Student: We have a nanobody against a cupin domain-containing protein from Chloroflexota.

The target sequence is: MPEPNEIRATKEEMKRVKRCWALPSIQLGPGAVAHLFAAKNMTVSFISQEPHCSFRVHSHEPEEIVIVLEGERDEIVDGKLYRITSGDIMTVPSGAAHGSYTHESGCKVIEVFSPPRLDLLARLQPSEGK

The starting design is: QVQLQESGGGLVQAGGSLRVSCAASGRTVRKYLMAWFRQAPGKEREFLAAMIANVYTMYGDSVRGRFTISRDYAKNSVDLQLDGLRPEDTAVYYCAAFKLPKYPLNPRNADYWGQGTQVTVSS

Modelled complex:
């Protein structure tokens, strides 16, 4: 039970709560869509990957955490393959070369970056209806 | 090819407000991360605020809660509302554009700069 001085957020205050798959999105590549959320010190990416999808090896300064929600993928980090499946979490160090492959099933993953991925956020289209 | 021009600076008393504007050529506000920096005499350029599309804004720690970045579509400008001004806010205020932004926003990595507009806050 809430404490006596704990009160429910109003409808306006509830606006800080977001539906992750309804967030603005970008096409990461063929078969992969990311819905992006920016916090002060982090970026969160909610990714849906189709089966047989690959991301080419790349790197970025922000450290990355990958959390697998559904399905599985191979994560490539510095040339090594790590099979990760639902419920798994791993890190990708700052600057490490990494990529991914999905297999017979696709996956849904959360990727968390710190500091923020401004390059990803800059790929969002303006929301003014064009 | 991109040109940025700041305006709206001036002299204001402590506690006062000013609005500085960054007019951009073409559709720069839509394509690039737009940012405001300031530089006081003898100091390095300090990040104040940035706007990425119409979805996200970022603020420097020293100005959080006092400054507000916004977009003015009619003027094709990115504006910075300066409230609660203090003498230590005295500086030249610069607009910058980043084609491929990376954290942290380092002034050395800006692709375009305006000429700056002077803000002077008297005590």
């Amino acid at each position: 039970m809430p404490e006596p001085n704990e009160i429910r957020a109003t409808k306006e205050e509830m606006k800080r709560v977001k539906r992750c798959w309804a967030l603005p999105s970008i096409q990461l590549g063929p078969g992969a869509v990311a819905h992006l959320f920016a916090a002060k010190n982090m970026t969160v990416s909610f990714i849906s990957q189709e089966p047989h999808c690959s991301f080419r090896v790349h790197s970025h300064e922000p450290e990355e955490i990958v959390i697998v929600l559904e399905g599985e993928r191979d994560e490539i980090v510095d040339g090594k393959l790590y099979r990760i499946t639902s419920g798994d979490i791993m890190t990708v160090p700052s600057g490490a070369a990494h990529g991914s492959y999905t297999h017979e099933s696709g996956c849904k993953v959360i990727e968390v970056f710190s500091p923020p991925r401004l390059d990803l956020l800059a790929r969002l289209q303006p929301s003014e209806g064009k | 090819q991109v040109q940025l021009q700041e305006s709206g600076g001036g002299l204001v008393q402590a506690g006062g407000s000013l609005r500085v504007s960054c007019a951009a050529s073409g559709r720069t506000v839509r394509k690039y991360l737009m940012a405001w920096f300031r530089q006081a005499p003898g100091k390095e350029r300090e990040f104040l605020a940035a706007m990425i599309a119409n979805v996200y804004t970022m603020y420097g720690d020293s100005v959080r809660g006092r400054f507000t970045i916004s977009r003015d579509y009619a003027k094709n400008s990115v504006d910075l509302q300066l409230d609660g001004l203090r003498p230590e806010d005295t500086a030249v205020y610069y607009c910058a554009a980043f084609k491929l932004p990376k954290y942290p926003l380092n002034p050395r990595n800006a692709d375009y700069w305006g000429q700056g507009t002077q803000v002077t806050v008297s005590s």

How does it sit on the target?

Tutor: Every pose and effect here is a computer prediction, and none has been confirmed by experiment. Numbering runs sequentially along each chain, with no antibody scheme.

In the binder's CDR2, Y56 hydrogen-bonds to the backbone of target L36 and lies against F37 and A38 on that strand and the helical L121 and L124. Binder I52 meets target L121 and A122, and binder M58 meets L118. In CDR3, P101 rests on target L118 and A122 and makes a backbone hydrogen bond with D119, Y103 covers target P115, P116 and L118, and L105 also reaches L118. Framework D61 forms a salt bridge with target K40.

Student: Taking this as the parent, the best design so far, does P101→S + Y103→N gain or lose affinity?

Tutor: It is predicted to lose a great deal, and no reliable pose emerges. Both CDR3 rings give way to small polar side chains, which probably cover target L118 and its neighbours poorly. The two effects can't be separated.

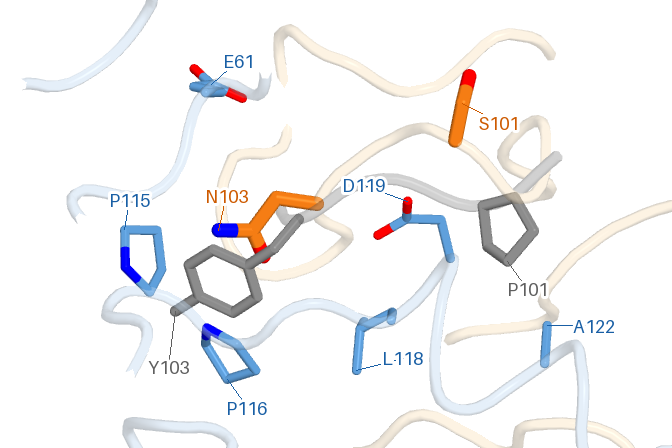
P101→S + Y103→N near target P115, P116, L118 and A122, with old side chains gray, new ones orange and target residues blue. In every panel, a dashed line is a polar contact in that particular model; the text counts only contacts that most of the models share.

Student: Where does Y103→F land relative to the parent?

Tutor: Far below it in the prediction, with its placement uncertain. Phenylalanine keeps the ring that meets target P115, P116 and L118, so the missing hydroxyl seems to matter, though the contacts don't show why.

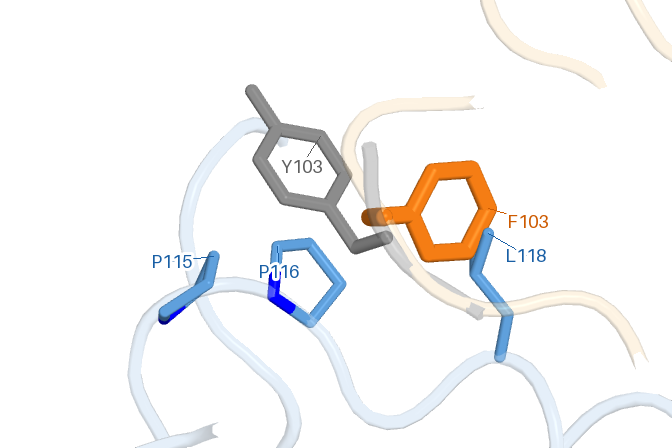
Y103→F laid onto the parent's pose, beside target P115, P116 and L118.

Student: Does Y56→H leave binding intact?

Tutor: No, it is predicted to impair binding, and the pose becomes doubtful. Histidine is shorter and more polar, so it may neither reach the backbone of target L36 nor fill the space by F37, L121 and L124.

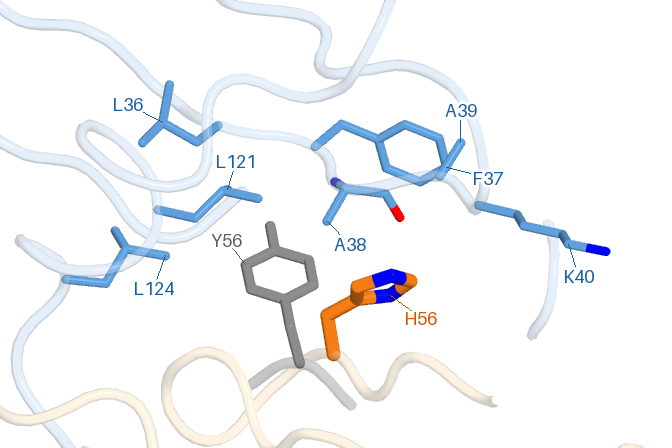
Y56→H among target L36, F37, A38, L121 and L124.

Student: What would A53→I + N54→K + L105→R do to complex formation?

Tutor: It is predicted to be strongly disfavoured, with no dependable pose. In the parent, A53 only grazes target L124 and P126, N54 has no lasting contact, and L105 touches L118. A charge beside that leucine could be costly, but so could the added CDR2 bulk.

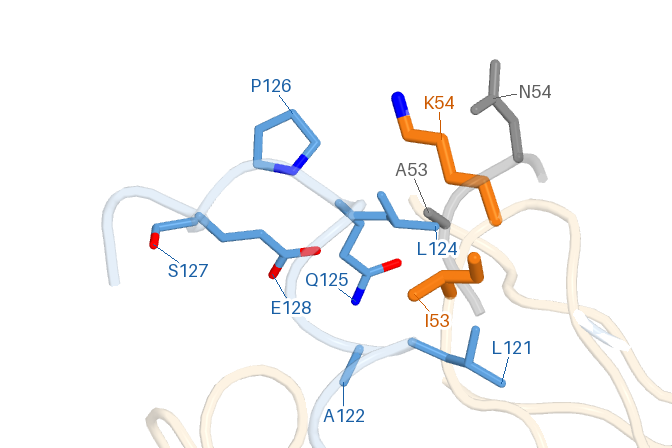
A53→I and N54→K near target L124, Q125 and P126.

Student: Does L33→V + A53→V gain or lose affinity?

Tutor: Neither; predicted affinity is about unchanged, so the parent stays. V53 sits more firmly against target L124 and P126, while CDR1 position 33 trades a faint touch on L118 for one on A122. The extra nonpolar contact brings no evident net benefit.

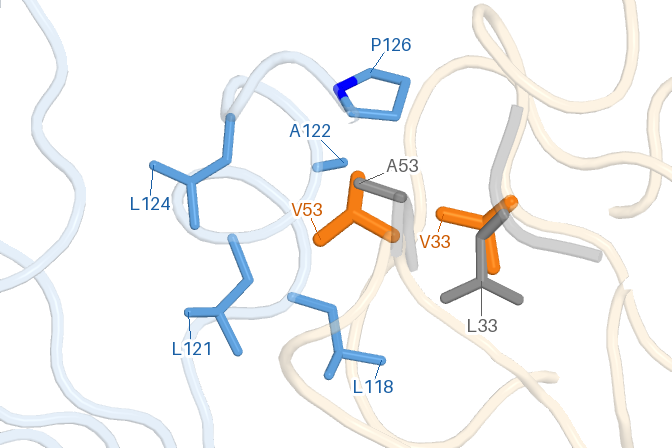
L33→V + A53→V with target L118, A122, L124 and P126.

Student: Where does Y56→F + Y103→K land?

Tutor: It is computed to fall far below the parent, without a trustworthy pose. F56 lacks the hydroxyl that presumably bonds to target L36, and K103 puts a charge where a ring covered the target's prolines. Either could hurt.

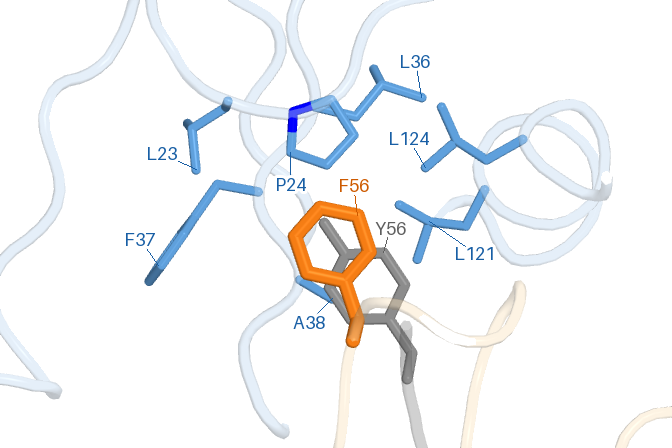
Y56→F beside target L36, F37, A38 and L121.

Student: Does binding survive V55→P + M58→V + Y103→I?

Tutor: It is predicted to suffer badly, and the binder finds no convincing position. V55 only brushes target P24 and L124, but M58 and Y103 both meet L118. Shorter, branched replacements may fail to reach it, and proline may distort CDR2.

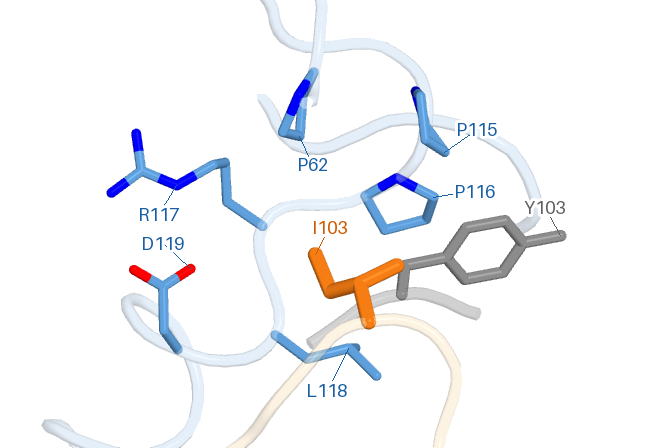
Y103→I near target P115, P116 and L118.

Student: What is the outlook for the complex with N54→I?

Tutor: It is predicted to be essentially unaffected, and the change is not kept. Neither residue holds a contact with the target, so the added hydrophobic surface probably goes unused, although neighbouring binder A53 settles against target L124.

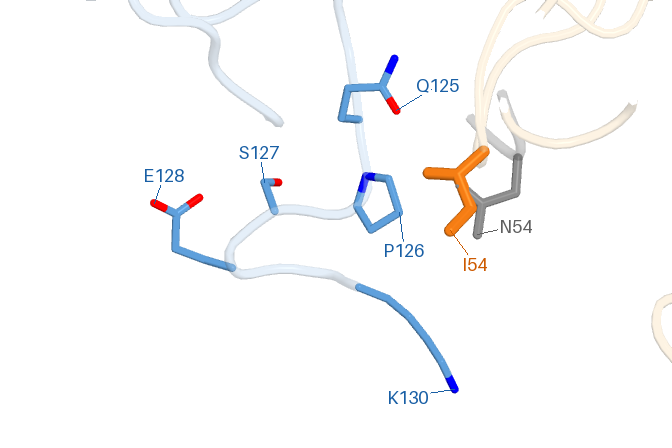
N54→I near target Q125, P126 and S127.

Student: Does V29→S gain or lose affinity?

Tutor: It gains predicted affinity and becomes the parent. This CDR1 position makes no persistent target contact before or after. Elsewhere, binder A53 now rests against target L124 and binder Y56 against L36. The effect is presumably indirect, perhaps through loop shape.

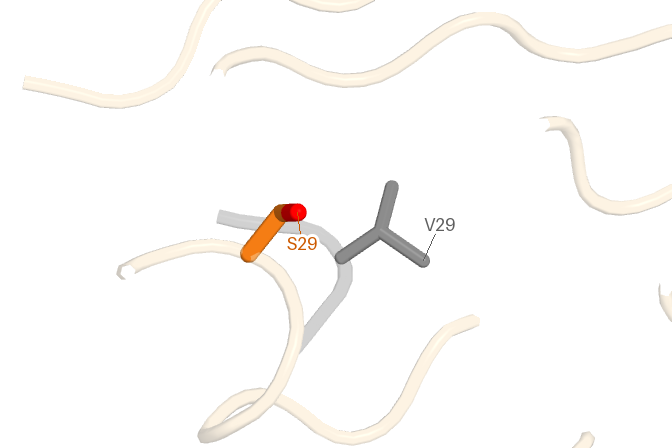
V29→S, with no target residue close enough to draw.

Student: Where does R30→K + I52→P + Y56→I land against this new parent?

Tutor: Far below it by prediction, and the pose is unresolved. In the parent, R30 leans on target P126 and I52 on L121. Isoleucine at 56 cannot offer tyrosine's ring or hydroxyl, and proline may bend CDR2, but no single culprit is isolated.

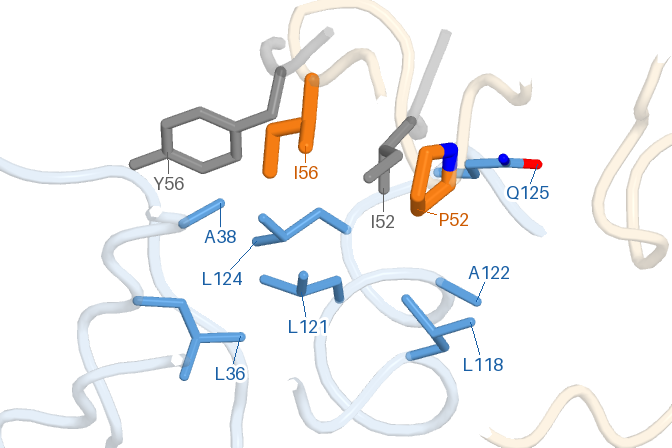
I52→P and Y56→I near target L36, A38, L121 and L124.

Student: Does R30→S + A53→N + Y103→N leave binding intact?

Tutor: No, predicted binding is severely impaired, with no credible pose. The residues meeting target P126, L124 and the P115–L118 stretch are all replaced. Y103 is a natural suspect, given that even phenylalanine there fares badly.

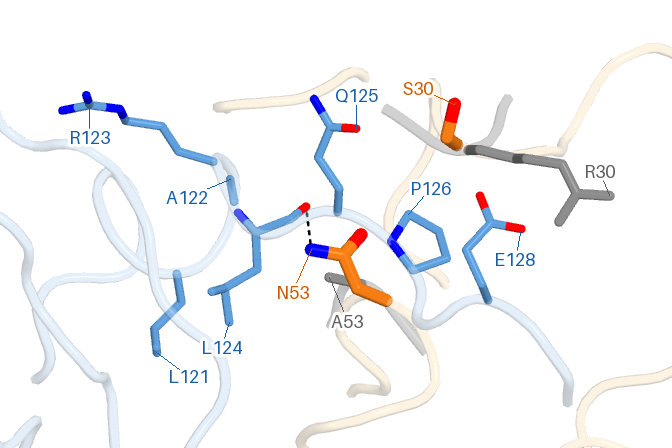
R30→S and A53→N near target A122, L124 and P126.

Student: What do you expect for the complex with R30→S + A53→S + N54→G?

Tutor: Its formation is predicted to be favoured, and all three changes carry forward. S53 keeps the contact with target L124 and adds hydrogen bonds to the backbone of A122 and L124. S30 gives up target P126, G54 skims it, and binder V55 now presses on L124. A small hydroxyl plausibly suits the exposed backbone at the helix end, and glycine may help the loop fit, but the credit belongs to the set.

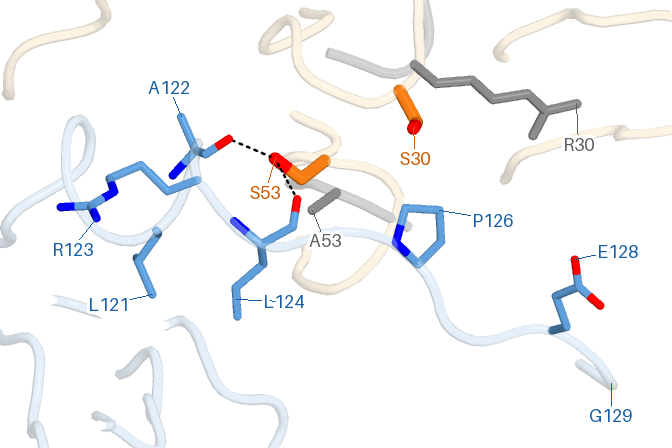
R30→S and A53→S beside target A122, L124 and P126.

Student: Does V55→N + Y103→F gain or lose affinity?

Tutor: It loses heavily in the prediction. N55 leaves target P24 and L124 and only brushes S127, suggesting that this spot prefers a nonpolar side chain. F103 keeps tyrosine's contacts and binder S53 gains one with target A122, but the parent's salt bridge from binder K102 to target E61 disappears.

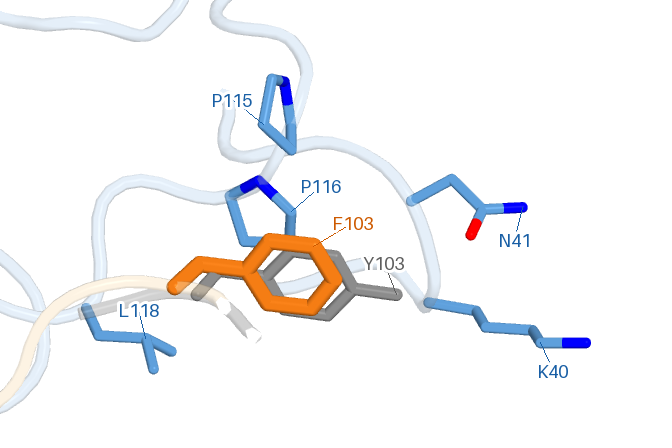
Y103→F with target K40, N41, P115, P116 and L118.

Student: Where does S53→T + G54→V land?

Tutor: It is modelled far below the parent. T53 still touches target L124 but loses serine's backbone hydrogen bonds. V54 gains contact with target P126, while binder V55 loses L124 and binder K102 loses its salt bridge. The branched side chains may push the loop out of position, so simply having a hydroxyl looks insufficient.

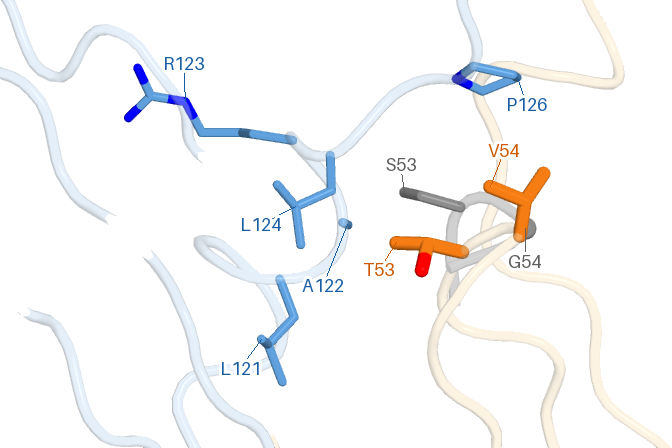
S53→T + G54→V beside target A122, L124 and P126.

Student: Is binding preserved with S53→Y + Y103→F?

Tutor: No, it is predicted to weaken sharply, leaving the pose unclear. Tyrosine is probably too long to copy serine's bonds to target A122 and L124, though F103 already fares badly alone in an earlier parent.

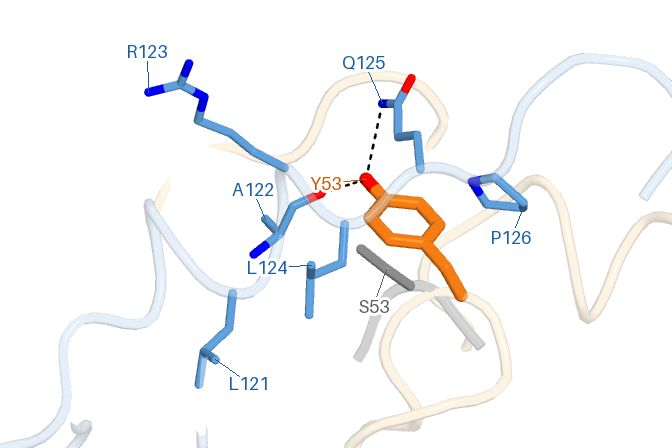
S53→Y near target A122, L124 and P126.

Student: How would S30→N + Y56→N + Y103→R affect complex formation?

Tutor: It is predicted to be heavily disfavoured, with no settled arrangement. S30 has no regular contact to lose, so the likelier cause is replacing both tyrosines with polar or charged groups against largely nonpolar target surfaces.

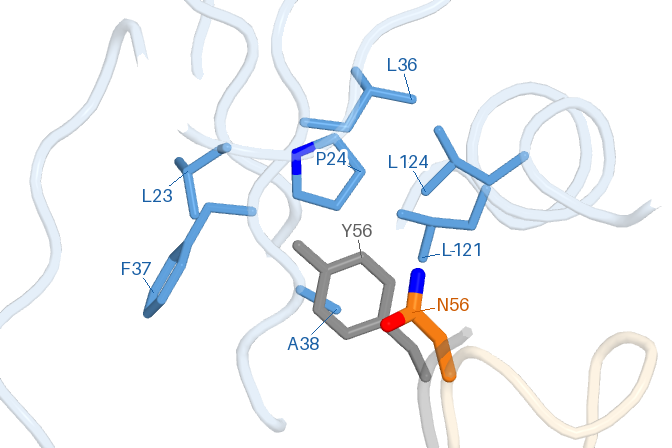
Y56→N among target L36, F37, A38, L121 and L124.

Student: Does V55→G + M58→L + Y103→N gain or lose affinity?

Tutor: A large loss is predicted, and the pose can't be trusted. Glycine removes the side chain meeting target P24 and L124, while the other changes alter the residues around L118. Lost nonpolar coverage is a reasonable explanation, though leucine's own effect is unknown.

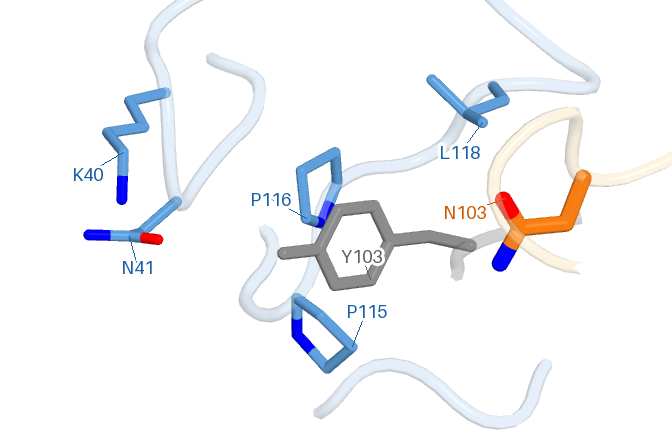
Y103→N laid onto the parent's pose, near target P115, P116 and L118.

Student: Where does K31→Y + Y32→P land?

Tutor: Above the parent in the prediction, so both changes are kept. K31's light touch on target A122 goes, and Y31 has no stable contact. P32 now lies against A122, which Y32 did not. Proline may supply a compact nonpolar surface and stiffen CDR1, though the pair isn't separated. The gain comes despite binder P101 losing its backbone hydrogen bond to target D119.

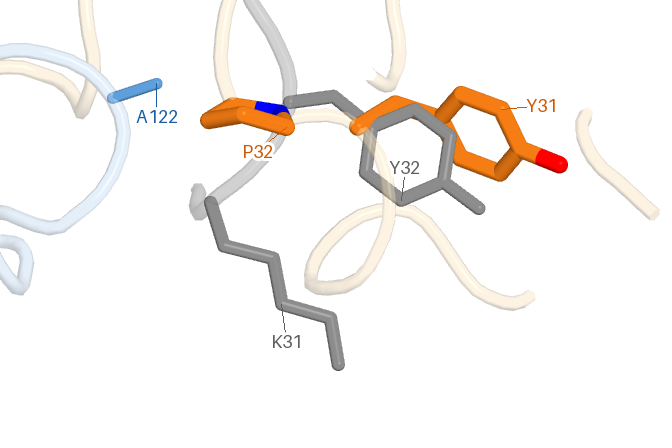
K31→Y + Y32→P beside target A122.

Student: Which design is best overall?

Tutor: That one, combining V29→S + R30→S + K31→Y + Y32→P + A53→S + N54→G. It is predicted to bind far better than the start, with a confidently modelled interface.

Its sequence is: QVQLQESGGGLVQAGGSLRVSCAASGRTSSYPLMAWFRQAPGKEREFLAAMISGVYTMYGDSVRGRFTISRDYAKNSVDLQLDGLRPEDTAVYYCAAFKLPKYPLNPRNADYWGQGTQVTVSS

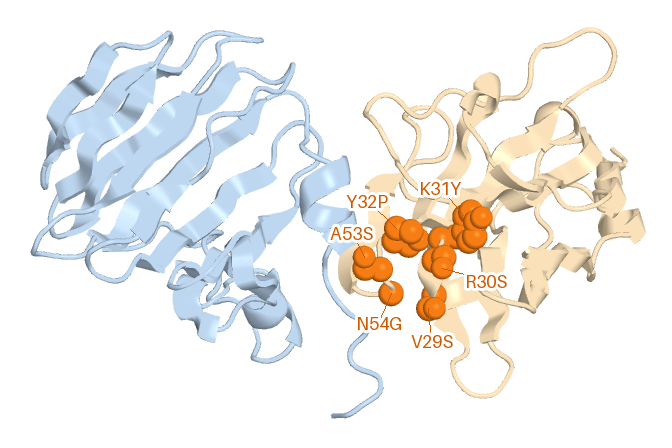
The final complex, with the target pale blue, the binder pale orange and side chains that differ from the start as orange spheres.

Student: What does this target want from a binder?

Tutor: The predictions favor nonpolar coverage of the target's helix: binder M58, P101, Y103 and L105 around L118, I52 against L121, P32 and P101 against A122, and V55 against L124 and P24.

They favor tyrosine at both 56 and 103. Y56 spans strand and helix while bonding to the backbone of target L36, and Y103 covers target P115 and P116. Every design replacing either fares worse, including the lone changes Y56→H and Y103→F.

At the helix end, the preferred combination is small: binder S53, finally bonding to the backbone of target L121, A122 and L124, with G54 beside it. Binder D61 and K102 pair with target K40 and E61 respectively, although binder R64 leaves a like charge near K40.

The predictions argue against losing either tyrosine, crowding the S53–G54 pair, or putting polar and charged groups on the nonpolar contacts, though the last two lessons come from combined changes. They favor exploring CDR1, where even a residue away from the target can matter.